Scientist: The nanobody covers a patch of strands and neighbouring loops on a Chitiniphilus superoxide dismutase family protein.

Target: MKHLSLLLAAAFSLPALAATAPPITQLSPASGSQVRGGVTLIDTADGLRVAGEITGLSPGAHGFHVHVRGNCSAPDASSAGDHYNPDAHPHGDPDPSRHHAGDLGNIEADAQGRATVAVVVPGLTAADLKGRALVVHDKPDDLRTQPSGASGDRIACGVIH

Starting nanobody: QVQLQESGGGLVQAGGSLRLSCAKSGRTSIVAATGWFRQAPGKEREFVAAILWASGTTNYADSVKGRFTILRDKGMNTAYLQMNSLEPEDTAVYYCAASYMQYLRGGGAHFWGQGTQVTVSS

Predicted structure:
Amino acid sequence: MKHLSLLLAAAFSLPALAATAPPITQLSPASGSQVRGGVTLIDTADGLRVAGEITGLSPGAHGFHVHVRGNCSAPDASSAGDHYNPDAHPHGDPDPSRHHAGDLGNIEADAQGRATVAVVVPGLTAADLKGRALVVHDKPDDLRTQPSGASGDRIACGVIH
Amino acid sequence: QVQLQESGGGLVQAGGSLRLSCAKSGRTSIVAATGWFRQAPGKEREFVAAILWASGTTNYADSVKGRFTILRDKGMNTAYLQMNSLEPEDTAVYYCAASYMQYLRGGGAHFWGQGTQVTVSS
């Protein structure tokens, strides 16, 4: 006595694939440093968003650049080659329409050695950088010294997939 | 693409305070740093202060450390410069500046406001 309700099996088929998290570019120590981190590269309507965190830095500014070769195998990251500058624009050009593809400027480390990466680079896409390397330098990029901003040793490197 | 509008300048007596504002509009998502430069009569434009938009990290010129504070309100897309203990040497046109890079000192400014006058009388 008393009902057996037919339960509607709400088999939710899987939700449509939610946008998956973009792959993380992992940065590993170079030149004997303790520097490491990860960033994502996400295409947006306003340009390429590069976002993440890097740790193990001395406090202050550090150059942050794209290098030509996606090869971080050398202990000093020399395997990554030169700065990526396919259009031969001056390093640190203040005109947004004339930026270097590889010029991401500086990251700023706090007293604990942690830097937040948060830039949107107009006119750049993730495809433009695929197969290149991200490199963190031990000195600031002065944004005027040609060709490279005088940023010093390479202290972290990661291949952009 | 990014427009910067300063406000809050004016005349103030030595020892007084002013707060400058810099409102950003347009494609503000590309702004990674906002800051202030100033130019006194007969002098070159000089860096005053900067704030990184995401982290809130600040940098100051030595001449203003301890007297000036840069702040941001991310919801209002606005940066502020609180200027305390003003001296006649602080008299200048103050320019808001912004960059799509996380660096503003010594170059890297990509966008500029029109400037606001600050005059400190003795």
């Amino acid at each position: 006595m008393k009902h057996l309700s037919l339960l509607l099996a709400a088999a939710f088929s899987l939700p449509a694939l939610a946008a998956t998290a973009p792959p993380i570019t992992q940065l590993s120590p170079a030149s004997g440093s303790q520097v490491r981190g990860g960033v994502t590269l996400i295409d947006t309507a306003d340009g390429l968003r590069v976002a993440g965190e890097i740790t193990g830095l001395s406090p202050g500014a550090h150059g942050f650049h794209v290098h030509v070769r996606g090869n971080c195998s050398a202990p000093d990251a020399s395997s990554a080659g030169d700065h990526y500058n396919p259009d031969a624009h001056p390093h640190g050009d203040p005109d947004p329409s004339r930026h270097h593809a590889g010029d991401l400027g500086n990251i700023e480390a706090d007293a604990q050695g942690r830097a937040t990466v948060a830039v949107v680079v107009p006119g750049l896409t993730a495809a433009d950088l695929k197969g290149r390397a991200l490199v963190v330098h031990d000195k600031p990029d002065d944004l005027r010294t040609q060709p490279s901003g005088a940023s010093g040793d390479r202290i972290a490197c990661g291949v952009i997939h | 693409q990014v427009q910067l509008q300063e406000s809050g300048g004016g005349l103030v007596q030595a020892g007084g305070s002013l707060r400058l504002s810099c409102a950003k509009s347009g494609r503000t998502s590309i702004v990674a740093a906002t800051g202030w430069f100033r130019q006194a009569p007969g002098k070159e434009r000089e860096f005053v202060a900067a704030i990184l938009w995401a982290s809130g990290t600040t940098n100051y010129a030595d001449s203003v450390k301890g007297r000036f504070t840069i702040l941001r309100d991310k919801g209002m897309n606005t940066a502020y410069l609180q200027m305390n203990s003003l001296e006649p040497e602080d008299t200048a046109v103050y320019y808001c500046a912004a960059s799509y890079m996380q660096y503003l000192r010594g170059g890297g400014a990509h966008f500029w406001g029109q400037g606001t006058q600050v005059t400190v009388s003795s």

Colleague: Numbering runs sequentially along each chain. All structures and binding outcomes here come from computation, not from measurement.

Scientist: What do S29T, L52Y and G106Y do to the starting design, our incumbent?

Colleague: They are expected to hurt. The incumbent's Ser29, in CDR1, hydrogen-bonds to target Asp46, its Leu52, in CDR2, rests against target Glu108, and its Gly106, in CDR3, grazes target Arg144. The variant has no reliable pose, so the cause is unclear.

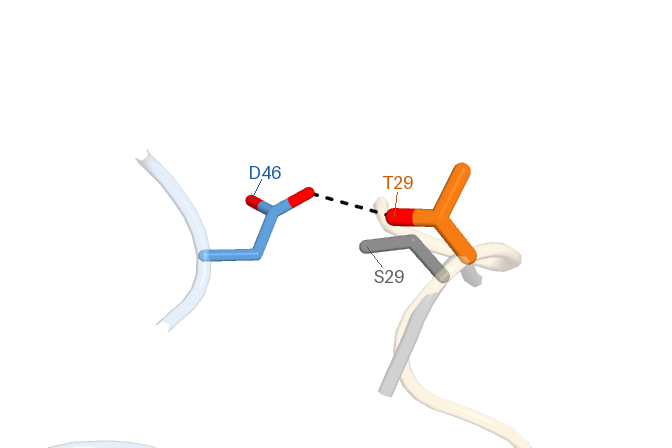
S29T beside target Asp46, with the old side chain gray, the new one orange and target residues blue. Throughout, dashed lines are the polar contacts of just the one model drawn; the text counts only contacts that most of the models share.

Scientist: And L52D, A54G and Y100D?

Colleague: The modelled interface deteriorates sharply, leaving no dependable placement. Binder Tyr100, in CDR3, normally lies against target Pro96, His99 and Pro122. Aspartate lacks its broad ring, and another at binder position 52 might repel target Glu108.

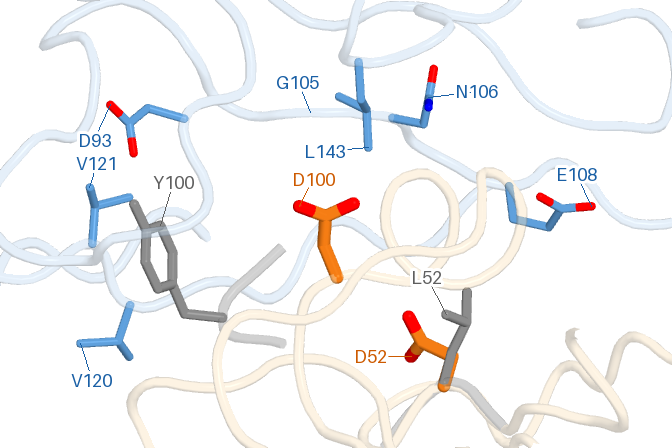
Y100D and L52D, overlaid on the incumbent's pose, with target Asp93, Glu108 and Val121.

Scientist: What about L52H with G106E?

Colleague: Predicted binding is greatly reduced, and the pose is uncertain. Both add polarity, one where leucine meets target Glu108, but their effects cannot be separated.

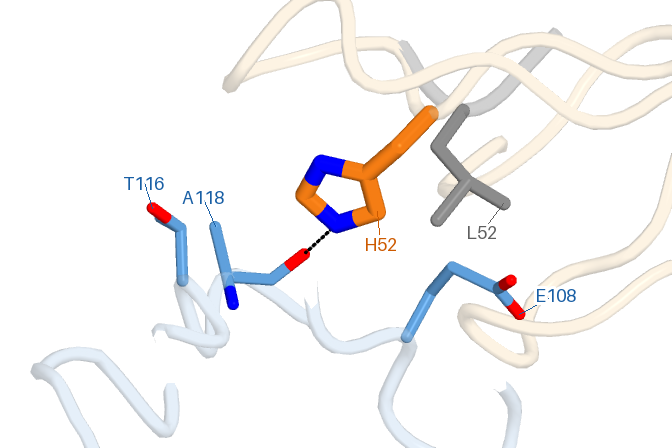
L52H with target Glu108, Thr116 and Ala118.

Scientist: How do R27K, T57I and L104I fare?

Colleague: They are predicted to stabilize the complex, and this becomes the incumbent. Binder Ile57, in CDR2, packs against target Glu108, which threonine only brushed. That may outweigh two losses: the salt bridge from binder position 27 to target Asp46, and the hydrogen bond from binder His110 to target Pro94's backbone. Binder position 104 has no lasting contact either way.

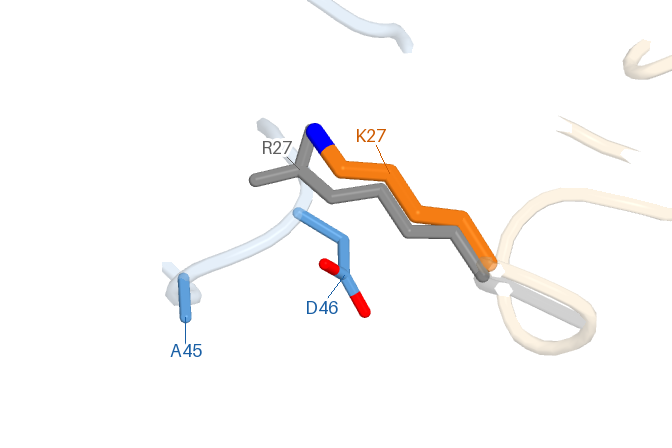
R27K near target Ala45 and Asp46.

Scientist: And A32P alone?

Colleague: It is expected to hurt badly. Binder Ala32 only skims target Ala118 and Val119, yet no credible pose remains. Proline restricts the backbone and removes an amide hydrogen, so it may distort CDR1.

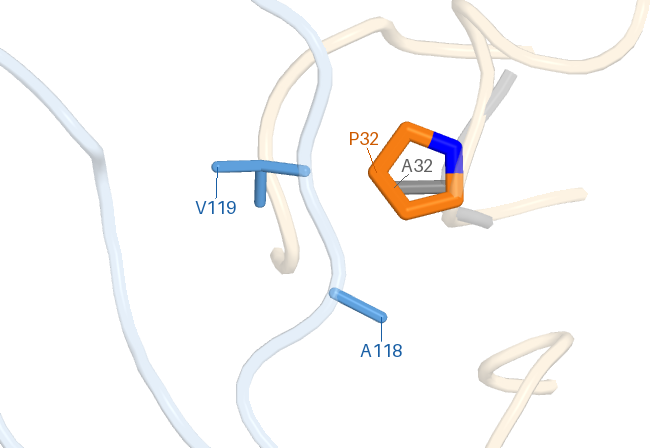
A32P beside target Ala118 and Val119.

Scientist: What follows from I57G, Y103R and G107V?

Colleague: Predicted binding is reduced. Binder Arg103 gains a salt bridge to target Glu108 and keeps touching Asn106, but loses tyrosine's contacts with target Ala61 and Leu143. Binder Val107 picks up Leu143, while Gly57 leaves Glu108 and Ile30 leaves target Pro122. The gains apparently fail to repay the lost packing.

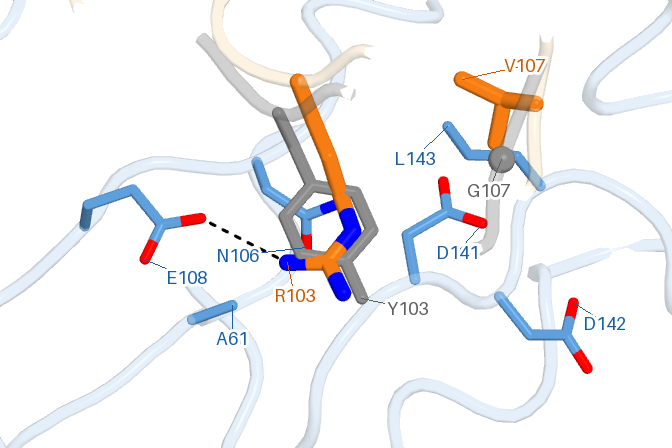
Y103R and G107V with target Ala61, Asn106, Glu108 and Leu143.

Scientist: What does M101L do?

Colleague: The modelled interface improves, giving a new incumbent. In CDR3, methionine touched target His99 and Gly105, whereas leucine settles against target Leu104. Binder Tyr103 loses target Ala61, but this lone substitution still earns the credit, perhaps because a less flexible hydrophobic side chain fits better.

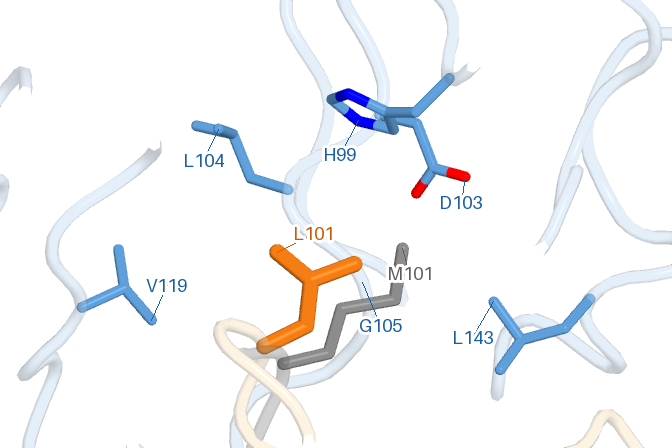
M101L among target His99, Leu104 and Gly105.

Scientist: And S29G with A54Q?

Colleague: The pair is predicted to destabilize the complex. Binder Gln54 makes fuller contact with target Ala118, but Gly29 has no hydroxyl to bond to target Asp46. That loss is a plausible cause.

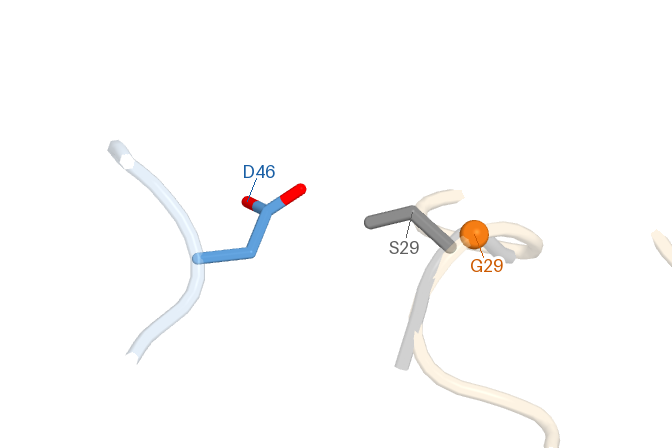
S29G near target Asp46.

Scientist: How about I30V, I57L and Y100V?

Colleague: The modelled interface deteriorates severely, with no trustworthy pose. The incumbent's Ile30 packs against target Asp46, Val120 and Pro122. Its Tyr100 contacts target Pro96, Val121 and Pro122 and hydrogen-bonds to His99. Valines may be too short for these jobs.

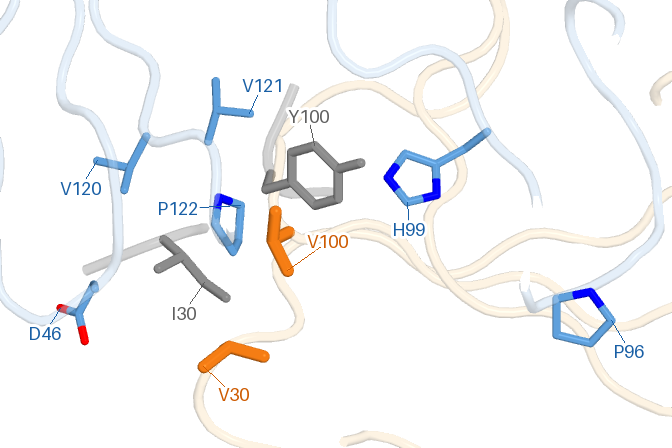
Y100V and I30V with target Asp46, His99, Val120 and Pro122.

Scientist: Suppose I30V comes with L52H and A54H?

Colleague: Predicted binding is greatly reduced, and placement is unresolved. Binder position 30 shrinks beside target Val120, while histidines must fit near target Glu108 and Ala118. Any could be responsible.

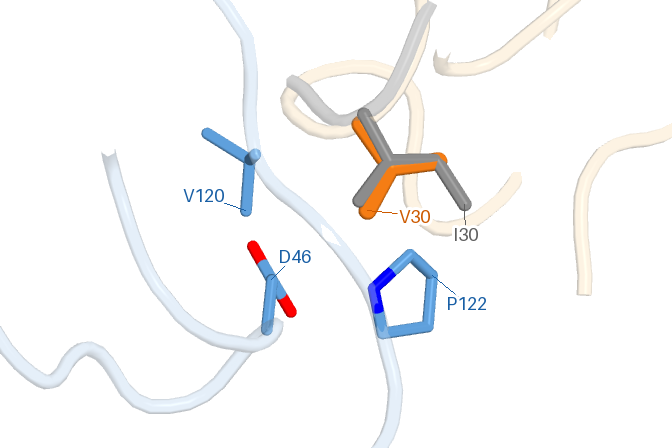
I30V with target Asp46, Val120 and Pro122.

Scientist: What of K27Y, A54S and L101N?

Colleague: They are expected to hurt considerably, and no firm pose emerges. Tyrosine removes a positive charge near target Asp46, and asparagine's polar amide may suit target Leu104 poorly.

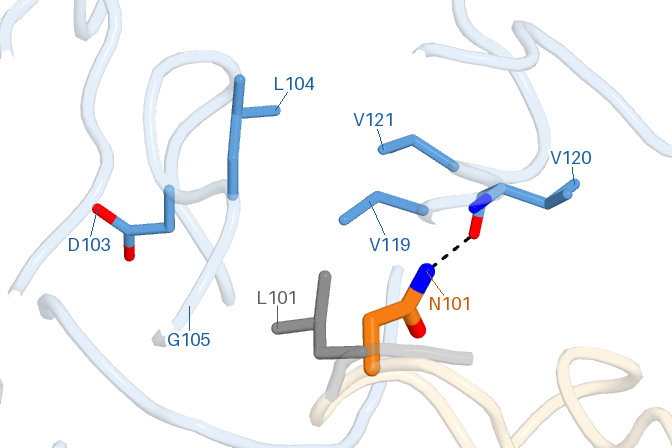
L101N with target Asp103, Leu104 and Gly105.

Scientist: And I30L, I57V and H110F?

Colleague: They are predicted to destabilize the complex strongly. They reshape side chains touching target Val120, Glu108 and the Pro94 and Pro96 pair, respectively. Shape may matter even in mild swaps, but without a reliable pose the contacts cannot say.

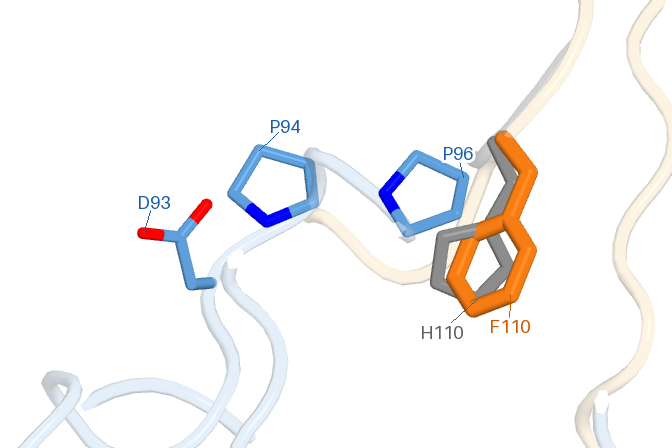
H110F, overlaid on the incumbent's pose, with target Asp93, Pro94 and Pro96.

Scientist: What happens with S29R and Y103T?

Colleague: Predicted binding is improved, and the incumbent takes both. Binder Arg29 replaces serine's hydrogen bond with a salt bridge to the negatively charged target Asp46. Binder Thr103 hydrogen-bonds to target Asn106's backbone and still touches Leu143. Either could supply the gain.

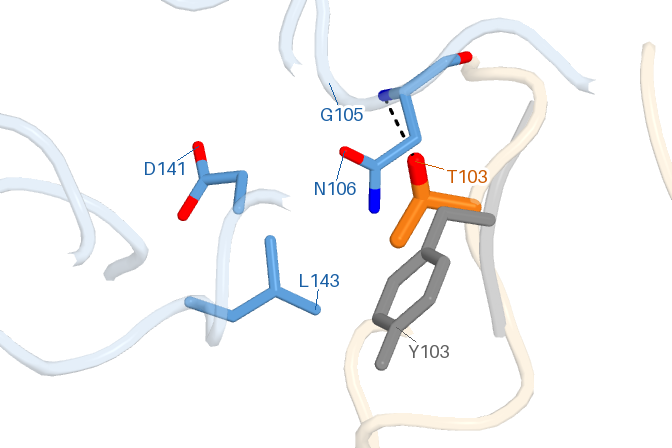
Y103T with target Gly105, Asn106 and Leu143.

Scientist: Then R29A, L52Y and L101P?

Colleague: The modelled interface deteriorates drastically, and the pose is in doubt. Alanine cannot pair with target Asp46, tyrosine adds bulk near target Glu108, and proline may bend CDR3 away from target Leu104.

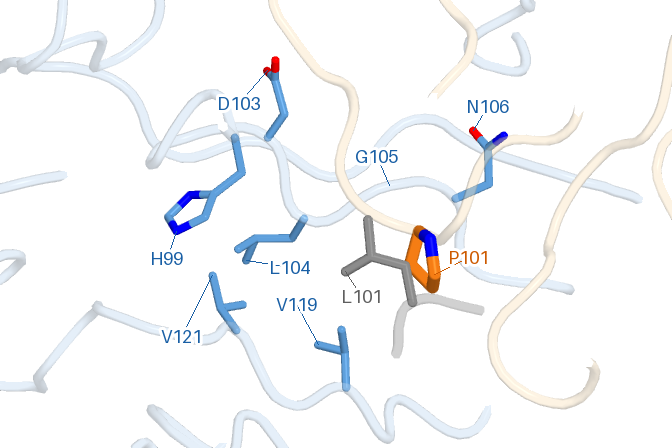
L101P with target His99, Leu104 and Gly105.

Scientist: How does a round of T103Y, G108L and A109Y go?

Colleague: It is expected to help, and all three carry forward. The restored binder Tyr103 trades threonine's backbone bond for a hydrogen bond to target Asp103 and packs against target Gly105, Asn106 and Leu143. Binder Leu108 reaches target Asp93 and Pro94, while Tyr109 finds no lasting partner.

Elsewhere, binder Leu101 adds target Gly105, binder Ile104 touches target Glu108, and binder Arg105 forms a salt bridge with that glutamate. Binder Gln102 loses target Val117. This suggests CDR3 resettles as a whole.

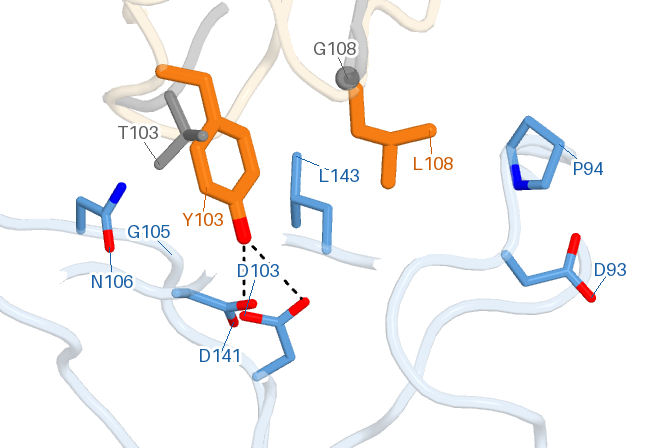
T103Y and G108L with target Asp93, Pro94, Asp103 and Leu143.

Scientist: What about I57Y, L101F and R105L?

Colleague: Predicted binding is greatly reduced. Binder Tyr57 still touches target Glu108, and Phe101 even adds target Asp103 to its neighbours. But binder Leu105 cannot keep the salt bridge to Glu108. That loss, or crowding by the new rings, may explain the drop.

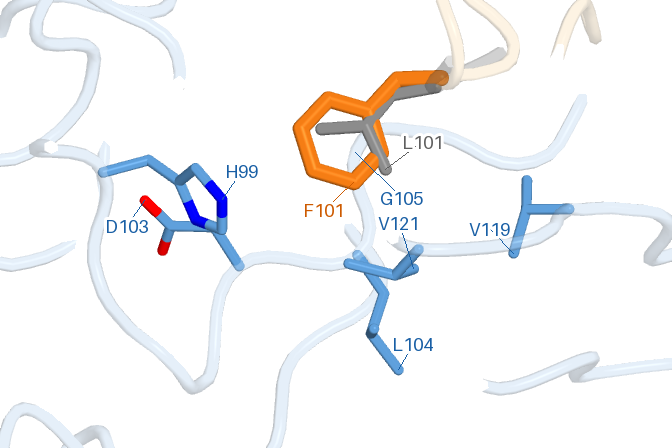
L101F with target Asp103, Leu104 and Gly105.

Scientist: And K27R, L101H and Q102F?

Colleague: They are expected to hurt severely, and no convincing pose results. The incumbent's Gln102 hydrogen-bonds to the backbone of target Thr116 and Ala118, which phenylalanine's ring cannot do. Histidine also brings polarity beside target Leu104.

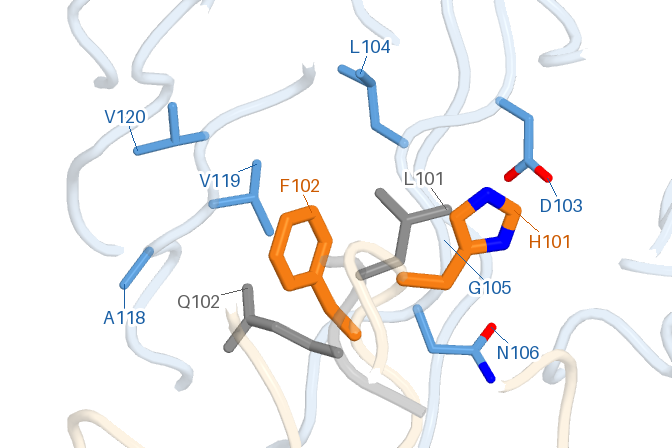
Q102F and L101H, overlaid on the incumbent's pose, with target Leu104, Ala118 and Val119.

Scientist: Which design comes out best overall?

Colleague: The incumbent carrying R27K, S29R, T57I, M101L, L104I, G108L and A109Y. Its interface is confidently modelled, and its predicted binding is much improved over the start.

Final nanobody: QVQLQESGGGLVQAGGSLRLSCAKSGKTRIVAATGWFRQAPGKEREFVAAILWASGITNYADSVKGRFTILRDKGMNTAYLQMNSLEPEDTAVYYCAASYLQYIRGGLYHFWGQGTQVTVSS

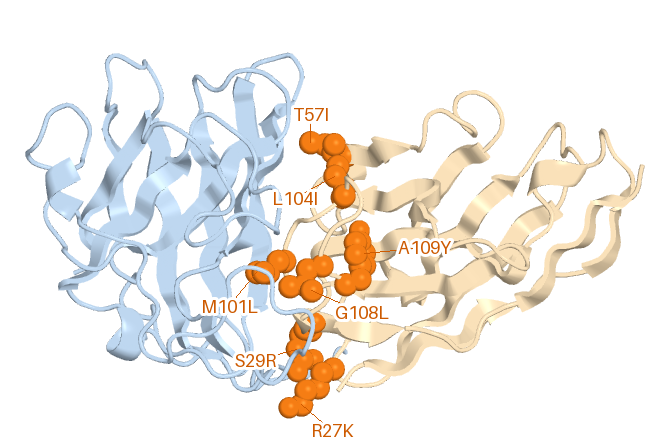
The final complex, with the target pale blue, the binder pale orange and side chains that differ from the start as orange spheres.

Scientist: So what does this target want from a binder?

Colleague: The predictions favor an interface led by CDR3. Binder Tyr100 lays a ring against target Val121 and Pro122, and Leu101 offers a compact hydrophobic group to target Leu104. Binder Gln102 hydrogen-bonds to a target strand's backbone, while Tyr103 combines packing with a bond to target Asp103, though threonine also appears in an improved design. Binder Leu108 and His110 cover the target loop containing Pro94 and Pro96.

They also favor positive charge beside aliphatic packing at two acidic sites. Binder Arg29 and Ile30 meet target Asp46, while binder Arg105, Leu52, Ile57 and Ile104 gather around target Glu108.

They disfavor proline at binder position 32 and prefer leucine to methionine at 101, the only substitutions examined alone. More tentatively, since other changes came along, they argue against replacing binder Ile30, Leu52, Tyr100 or Gln102, putting polar, aromatic or proline residues at 101, and removing the charge at 29 or 105.